Designing a minibinder against Paenibacillus 5-formyltetrahydrofolate cyclo-ligase

Target sequence: MERVQDKQALRDKMKRIRSQVPAASRELQSKAASLLAESEWLAPLRKARGRELNVCCYLSFGDEPDTGYLLQSCKAQGDRLIVPRLVGRTMKLHLLEQHQELVPGLWGIPEPPGDAEEWGSERYGEIDAIIIPGLAFDNWGGRIGFGAGYYDRLIAQIRAQEAFRVRDHESSNFPAELGAIALREQILEERVPMEPHDFRVDRIFTPDGIMEINDA

Starting binder sequence: MTEKEKKQRKKGLEQKKALRKLAKKSPEAKISADEAINEIDYAINNGKLTDILLSVFQDIIEKLKKM

Backbone model:
């Protein structure tokens, strides 16, 4: 009970802090973090894998870091853009083709167009990189999300599919790498409260630099 | 301080000078320019001024020139 209340109090605090970041600061910070993610993560990843990437990245809204810079960079590199859409309590993923544009959804939240192909769960093991949203992050890859568990379930499904696909192909499939774009204000010096089953991100990109999260 | 860091600092200071001039174009330009100046000062004062940040500041300058 107290730990659940502590998480909710932290969420409420971080929502307030994020809302107080001036729009111009959010824009500047988001662009800087996205350029770091491209240069220090995604470009080397494309080189290591010898191809364009299947990149899953959320469509930012409101006070979130603006993911548009990262999406445009990936699009320019020829990556496949996989974007989530919330349908009730379910998260569905859609392939956003090069010619398709985002459309306004409920409350003006950007969504893929109605004819965007669903990226079915059987293809989750094909995802190379995922940009993970959060209200706050720590220096160990911990995060506090919005409380609905969408990404916890998505990551679990991705990891299950990765394990399954190793048996189906002679070529190696690399696990999806988890990165986060974060405003400077979203980084906590203390550890975020985490349950044993909570996933951690591998990299956090801020305007101030990169936090690489290693197993050592 | 390395020579690279000295060059980065010099470029940041030149960008601040340009931003102060551009801030005078309109109230909208002032908001964006002042925030960029704050970010340059923060990065300089904390030893975090990078080529990526300098490129972001330059893009803001170019956008403001077009207003």
């Amino acid at each position: 009970m107290e730990r659940v209340q502590d998480k909710q109090a932290l969420r409420d605090k971080m929502k307030r802090i994020r809302s107080q970041v001036p729009a111009a600061s959010r824009e500047l910070q988001s662009k800087a973090a996205s350029l770091l993610a491209e240069s220090e993560w995604l470009a080397p990843l494309r080189k290591a894998r010898g191809r364009e990437l299947n990149v899953c990245c959320y469509l930012s809204f409101g006070d979130e870091p603006d993911t548009g810079y990262l999406l445009q960079s990936c699009k320019a590199q020829g990556d496949r853009l996989i974007v989530p859409r919330l349908v009730g309590r379910t998260m569905k993923l859609h392939l956003l083709e090069q010619h398709q544009e985002l459309v306004p959804g409920l409350w003006g939240i950007p969504e893929p167009p109605g004819d965007a192909e669903e990226w079915g769960s059987e293809r989750y093991g094909e995802i190379d990189a995922i940009i993970i949203p959060g209200l706050a992050f720590d220096n160990w890859g911990g995060r506090i999300g919005f409380g609905a568990g969408y990404y916890d379930r998505l990551i679990a499904q991705i990891r299950a599919q990765e394990a399954f696909r190793v048996r189906d192909h002679e070529s190696s499939n690399f696990p999806a790498e988890l990165g986060a774009i974060a405003l400077r204000e979203q980084i906590l010096e203390e550890r975020v409260p985490m349950e044993p089953h909570d996933f951690r991100v591998d990299r956090i990109f801020t305007p101030d630099g990169i936090m690489e999260i290693n197993d050592a | 301080m390395t020579e690279k860091e000295k060059k980065q600092r010099k470029k940041g200071l030149e960008q601040k000078k340009a931003l102060r001039k551009l801030a005078k174009k309109s109230p909208e330009a002032k908001i964006s320019a002042d925030e960029a100046i704050n970010e340059i000062d923060y990065a300089i004062n904390n030893g975090k001024l990078t080529d990526i940040l300098l490129s972001v500041f330059q893009d803001i300058i170019e956008k403001l020139k077009k207003m």

Every structure and binding outcome here is a prediction from modeled complexes, not a measurement.

1. Following S32M + I60V, the complex is predicted to be more stable than with the starting binder. Binder position 32, in helix 2, has no steady target contact as either serine or methionine. In helix 3, I60 packs against target L28, whereas the shorter valine only grazes it, and binder F57 also loses its contact with L28. These contacts do not explain the gain, and neither replacement can be credited alone. The pair carries forward as the incumbent.

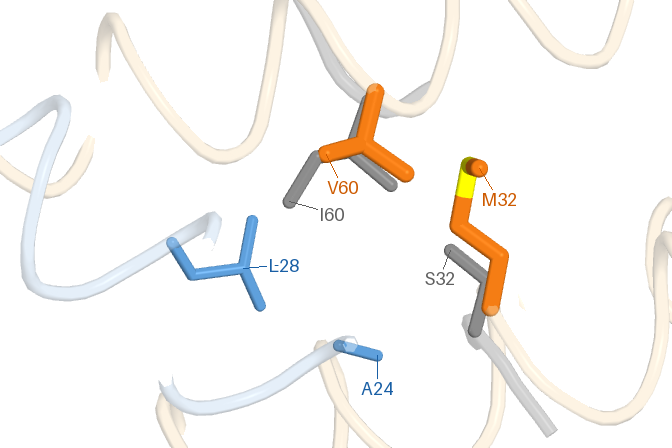
S32M + I60V near target A24 and L28, with old side chains in gray, new ones in orange and target residues in blue. Each close-up shows one of several predicted models, with close polar atoms joined by dashes; the discussion ignores those that don't recur across predictions.

2. Predicted affinity following E35A + E39R turns out much lower. In the incumbent's helix 2, E35 rests against target A24, while E39 hydrogen-bonds to target S25 and forms a salt bridge with target R184. The variant removes both negative charges, adds a positive one and cannot be placed reliably on the target. Either replacement could be responsible.

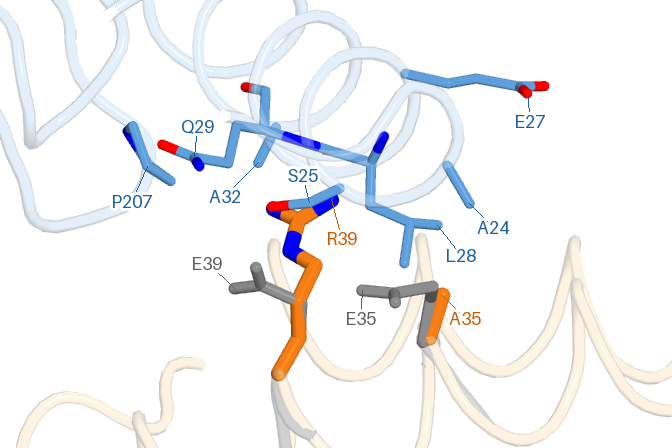
E35A + E39R laid onto the incumbent's pose, near target A24, S25 and L28.

3. The E35H variant is dropped, as it is predicted to bind far worse. Histidine keeps the glutamate's contact with target A24 and adds one with target P22, so the packing does not account for the loss. The negative charge may matter here, and touching more of the target is no guarantee of a better design.

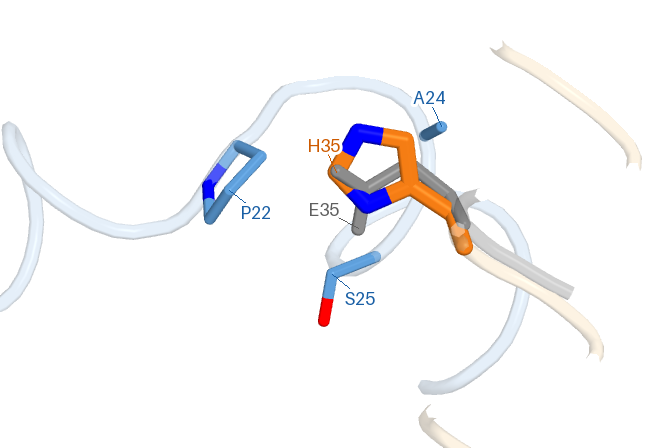
E35H beside target P22, A24 and S25.

4. Following I52F, the modeled complex is much less stable. Binder I52, in helix 3, sits against target A32, L35 and L36, a nonpolar patch on a helix. Phenylalanine is also nonpolar, yet the variant has no dependable docking position. Its broad, rigid ring probably fits this patch less well than the branched isoleucine.

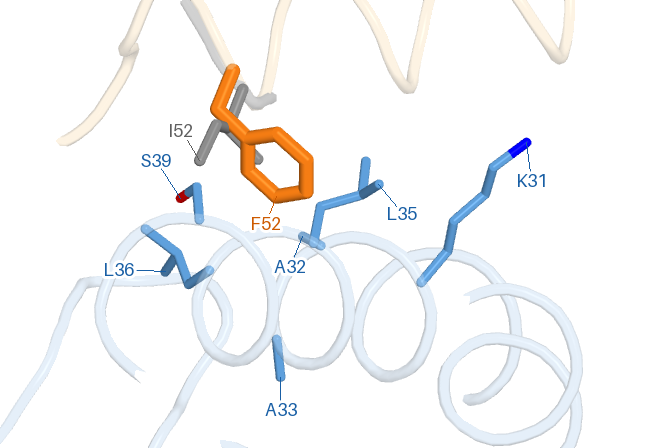
I52F laid onto the incumbent's pose, near target A32, L35 and L36.

5. Computed affinity following V56A turns out far lower. Binder V56 lies one helical turn beyond I52 and nestles against target L28, K31 and A32. Alanine lacks valine's two branching methyl groups, and the binder's placement becomes uncertain. Those groups likely fill space that the interface depends on.

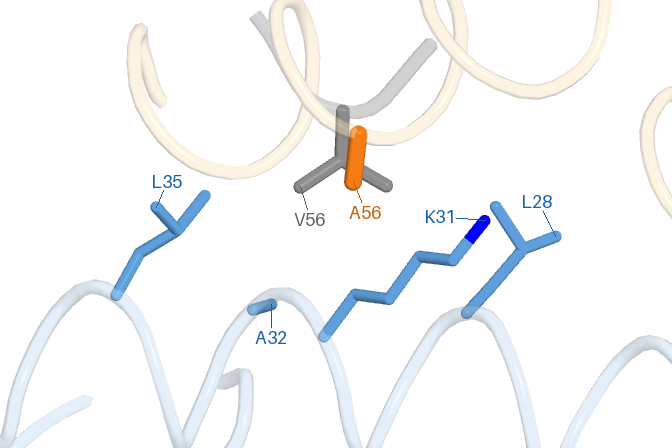
V56A with target L28, K31, A32 and L35.

6. The V56G variant is expected to bind much worse and is set aside. Glycine leaves no side chain to meet target L28, K31 and A32, and again no reliable arrangement emerges. Glycine also tends to loosen helices, but the similar result with helix-friendly alanine points to lost packing as a shared cause.

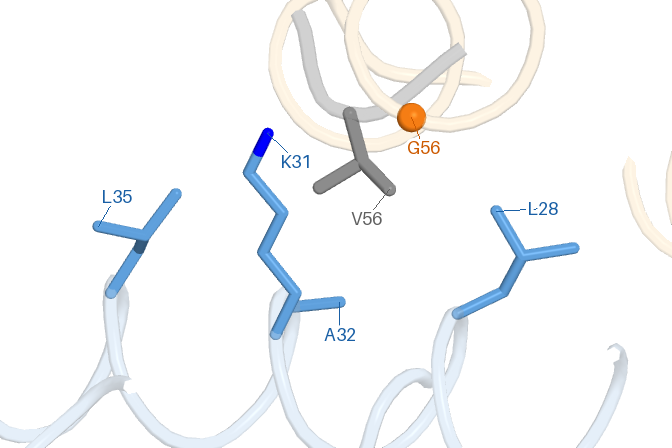
V56G with target L28, K31, A32 and L35.

7. Following G12A + E35Q, the complex is predicted to be less stable. Binder position 12, in helix 1, makes no lasting target contact before or after. Q35 touches target A24 just as the glutamate does, and binder V60 gains packing against target L28, so the contacts leave the decline unexplained. Glutamine keeps glutamate's shape without its charge, which again suggests a role for that charge, although G12A cannot be excluded.

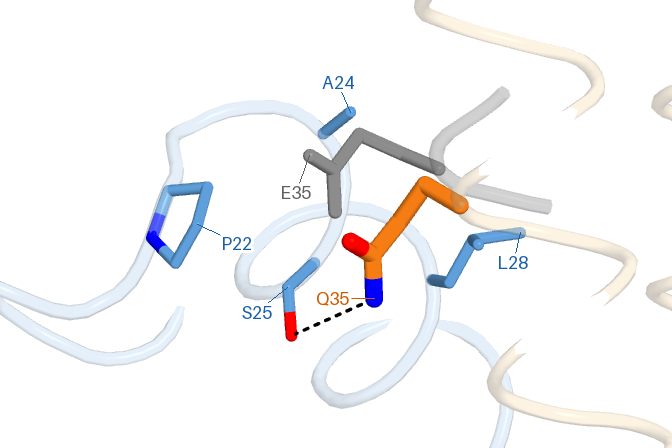
The E35Q replacement near target P22, A24 and S25.

8. Predicted affinity following E39R alone turns out much lower. The binder glutamate pairs with target R184 and hydrogen-bonds to target S25, and with arginine the binding arrangement is unresolved. A positive side chain facing R184 plausibly exchanges attraction for repulsion. This replacement is thus enough to produce a loss like that of variant 2, leaving the effect of E35A unknown.

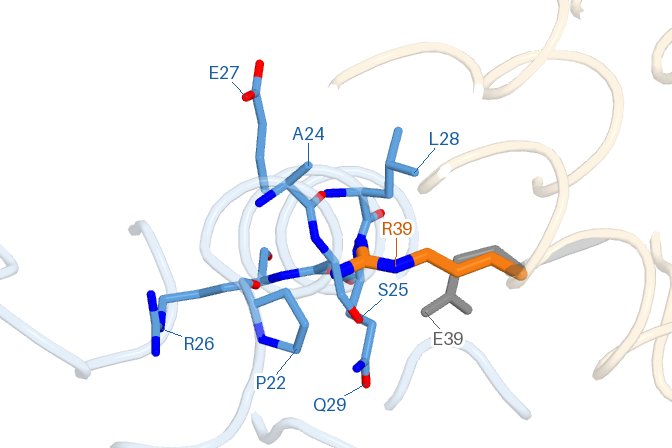
E39R laid onto the incumbent's pose, near target A24, S25 and L28.

9. The I52H variant is predicted to bind worse and is not kept. Of the isoleucine's partners on the target, A32, L35 and L36, histidine retains only L36. A flat, polar ring appears to cover this hydrophobic surface poorly, though the predicted penalty is milder than with phenylalanine.

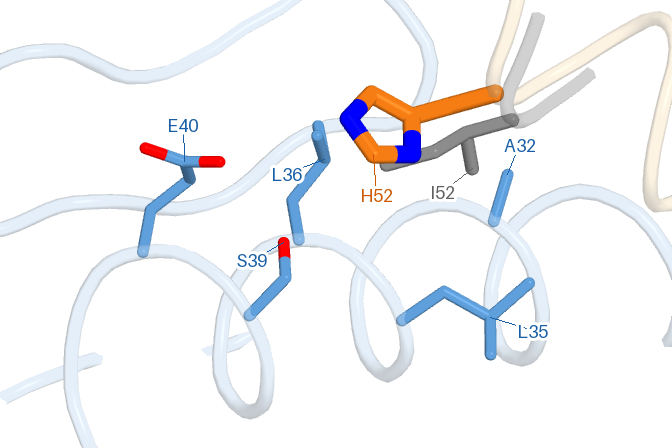
I52H near target A32, L35 and L36.

10. Following E39S + D59S, the modeled complex is far less stable. The incumbent has salt bridges from binder E39 to target R184 and from binder D59, in helix 3, to target K31. Short, uncharged serines can form neither, and the variant finds no convincing placement. Losing these charge pairs is a likely cause, but their separate contributions cannot be told apart.

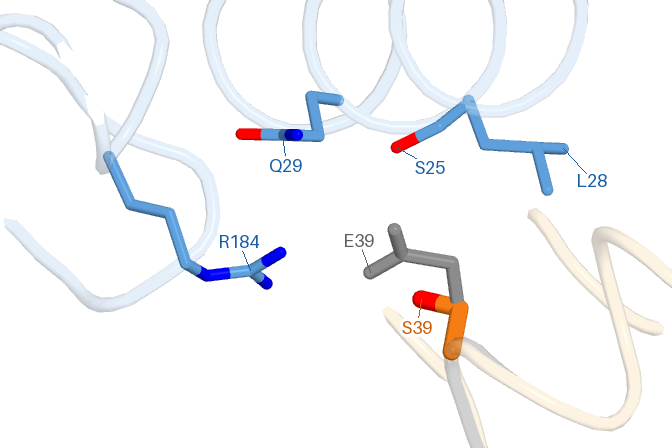
The E39S replacement laid onto the incumbent's pose, near target S25, L28 and R184.

11. Expected affinity following E39L + V56I turns out much lower. Leucine cannot reproduce the glutamate's polar bonds to target S25 and R184, while isoleucine adds a carbon where valine meets target L28, K31 and A32. The binder's position is again uncertain. Since every variant lacking E39 so far fares badly, the result says little about isoleucine at 56.

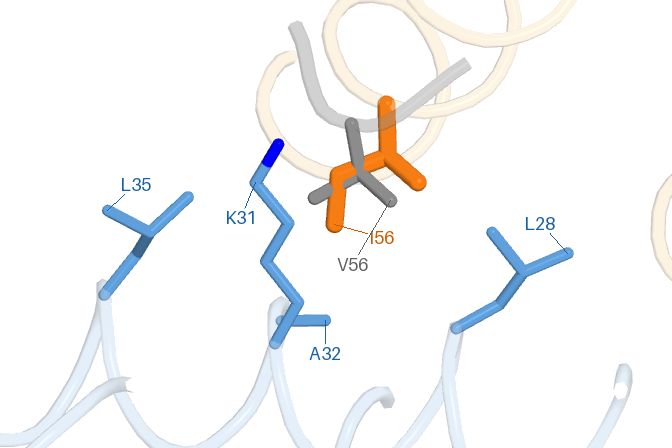
The V56I replacement with target L28, K31 and A32.

12. The E35R + L53H variant is discarded, with far worse predicted binding. Arginine reverses the charge of the binder residue lying against target A24. Histidine puts a polar ring in helix 3, where L53 only brushes target A32 and P207. No trustworthy docking results, and either the charge reversal or the lost nonpolar side chain could be the reason.

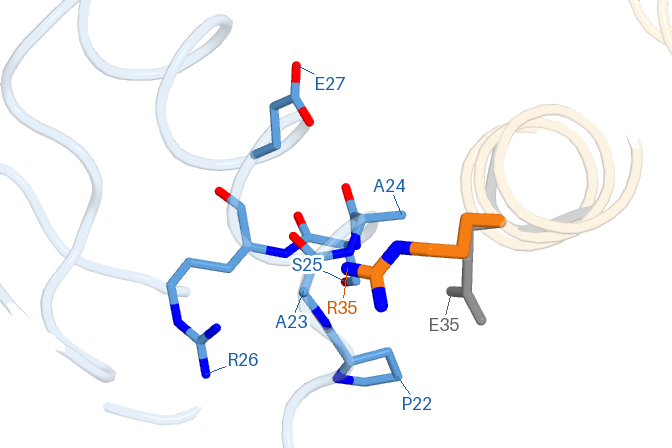
The E35R replacement laid onto the incumbent's pose, near target P22, A24 and S25.

13. Following T50S, the complex is computed to be more stable. Binder position 50 lies in the loop before helix 3, and neither threonine nor serine makes steady contact with the target. The interface offers no explanation, although removing a methyl group might let the loop settle differently. T50S joins S32M and I60V in the new incumbent.

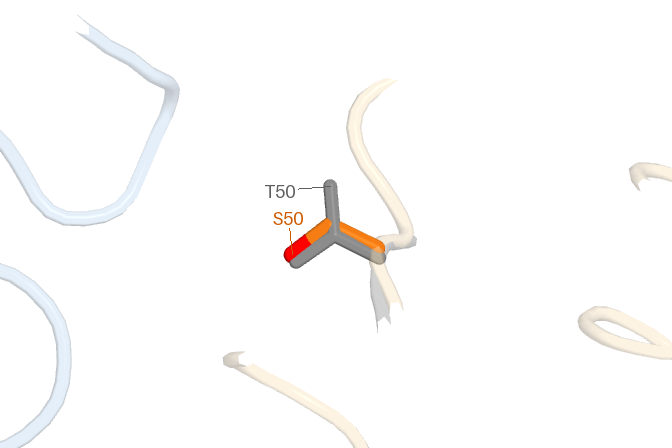
T50S, with no target residue close enough to be drawn.

14. Predicted affinity following V60M turns out much higher. Where valine hardly reaches target L28, the longer, flexible methionine packs against it. Helix 2 adjusts too: binder E35 gains contact with target P22 and a hydrogen bond to the backbone of target A24, while packing against target S25 passes from E35 to binder E39. Better coverage of L28 seems to help seat both helices. Length and flexibility may be the key, since the original isoleucine also touches L28 without an evident advantage. The incumbent now carries S32M, T50S and M60.

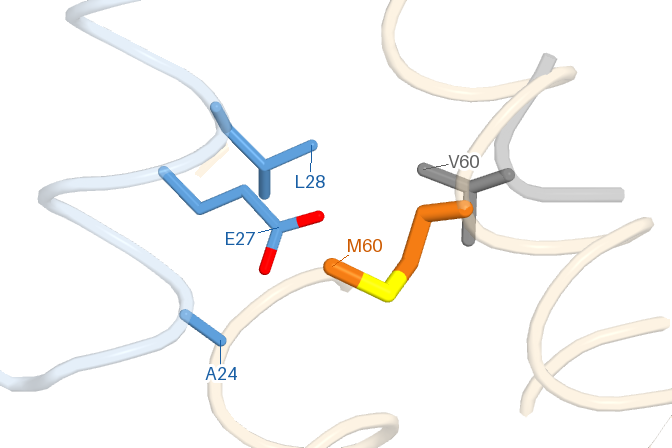
V60M near target A24, E27 and L28.

15. The I52Q variant is predicted to bind far worse than this incumbent and is dropped. Glutamine keeps contact with target L36 but gives up A32 and L35. Binder L53 picks up A32, while binder E35 loses its hydrogen bond to the target A24 backbone. As with histidine, a polar side chain seems a poor match for the patch, and the neighboring leucine does not appear to compensate.

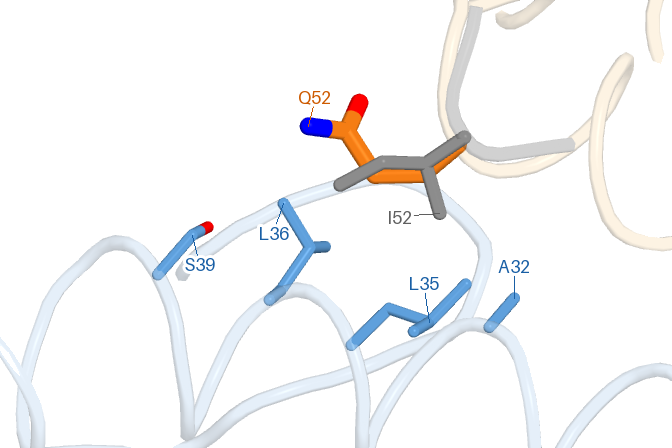
I52Q near target A32, L35 and L36.

16. Following I52G, the modeled complex is much less stable. Isoleucine's packing against target A32, L35 and L36 shrinks to a glancing contact with L35. Taken with the aromatic and polar replacements, this suggests that the position needs both hydrophobic bulk and the right shape.

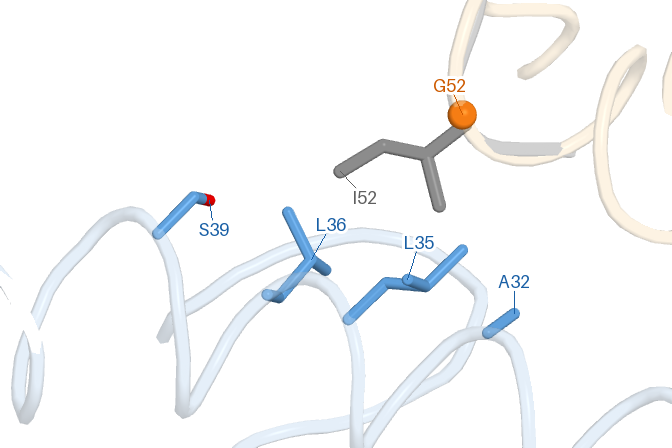
I52G near target A32, L35 and L36.

17. Computed affinity following V56Y turns out far lower. Tyrosine brings a large ring and a hydroxyl into the space valine occupies against target L28, K31 and A32, and the binder has no reliable placement. With alanine and glycine apparently too small and tyrosine probably too large, this site seems to select closely for size.

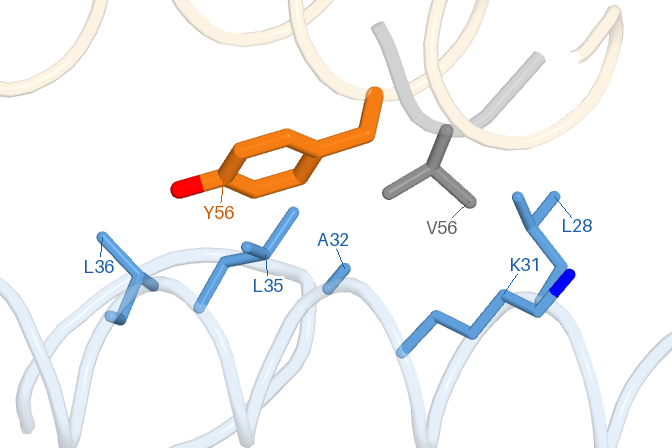
V56Y with target L28, K31, A32 and L35.

The best design overall is variant 14, which differs from the start by S32M + T50S + I60M. It is predicted to bind far better than the starting binder, with a confidently modeled interface.

Final binder sequence: MTEKEKKQRKKGLEQKKALRKLAKKSPEAKIMADEAINEIDYAINNGKLSDILLSVFQDMIEKLKKM

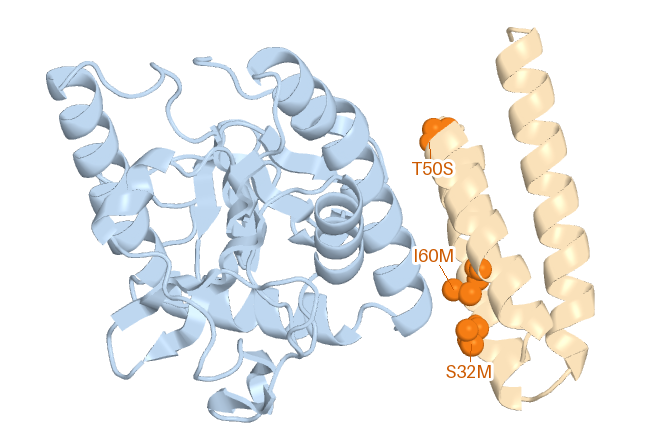
The final complex, with the target in pale blue, the binder in pale orange and side chains that differ from the start as orange spheres.

The predictions favor a binder whose helix 3 lays well-fitted nonpolar side chains along the target surface from L28 to L36. That means isoleucine at binder position 52 against target A32, L35 and L36, valine at 56 against target L28, K31 and A32, and a long, flexible methionine at 60 joining binder F57 on target L28.

Around this core, they favor glutamate at binder position 39, paired with target R184 and S25, and at 35, beside target P22 and the A24 backbone. Further modeled contacts join binder D59 and K63 to target K31 and E27 by salt bridges, and binder Y42 and K48 to target R184 and D208 by packing, though no variant tests these individually. Away from the interface, S50 is favored for unclear reasons, and M32 is never assessed alone.

The predictions argue against removing or reversing the negative charge at binder positions 35 and 39, placing polar residues, rings or glycine at 52, and using either a tiny side chain or a bulky aromatic one at 56.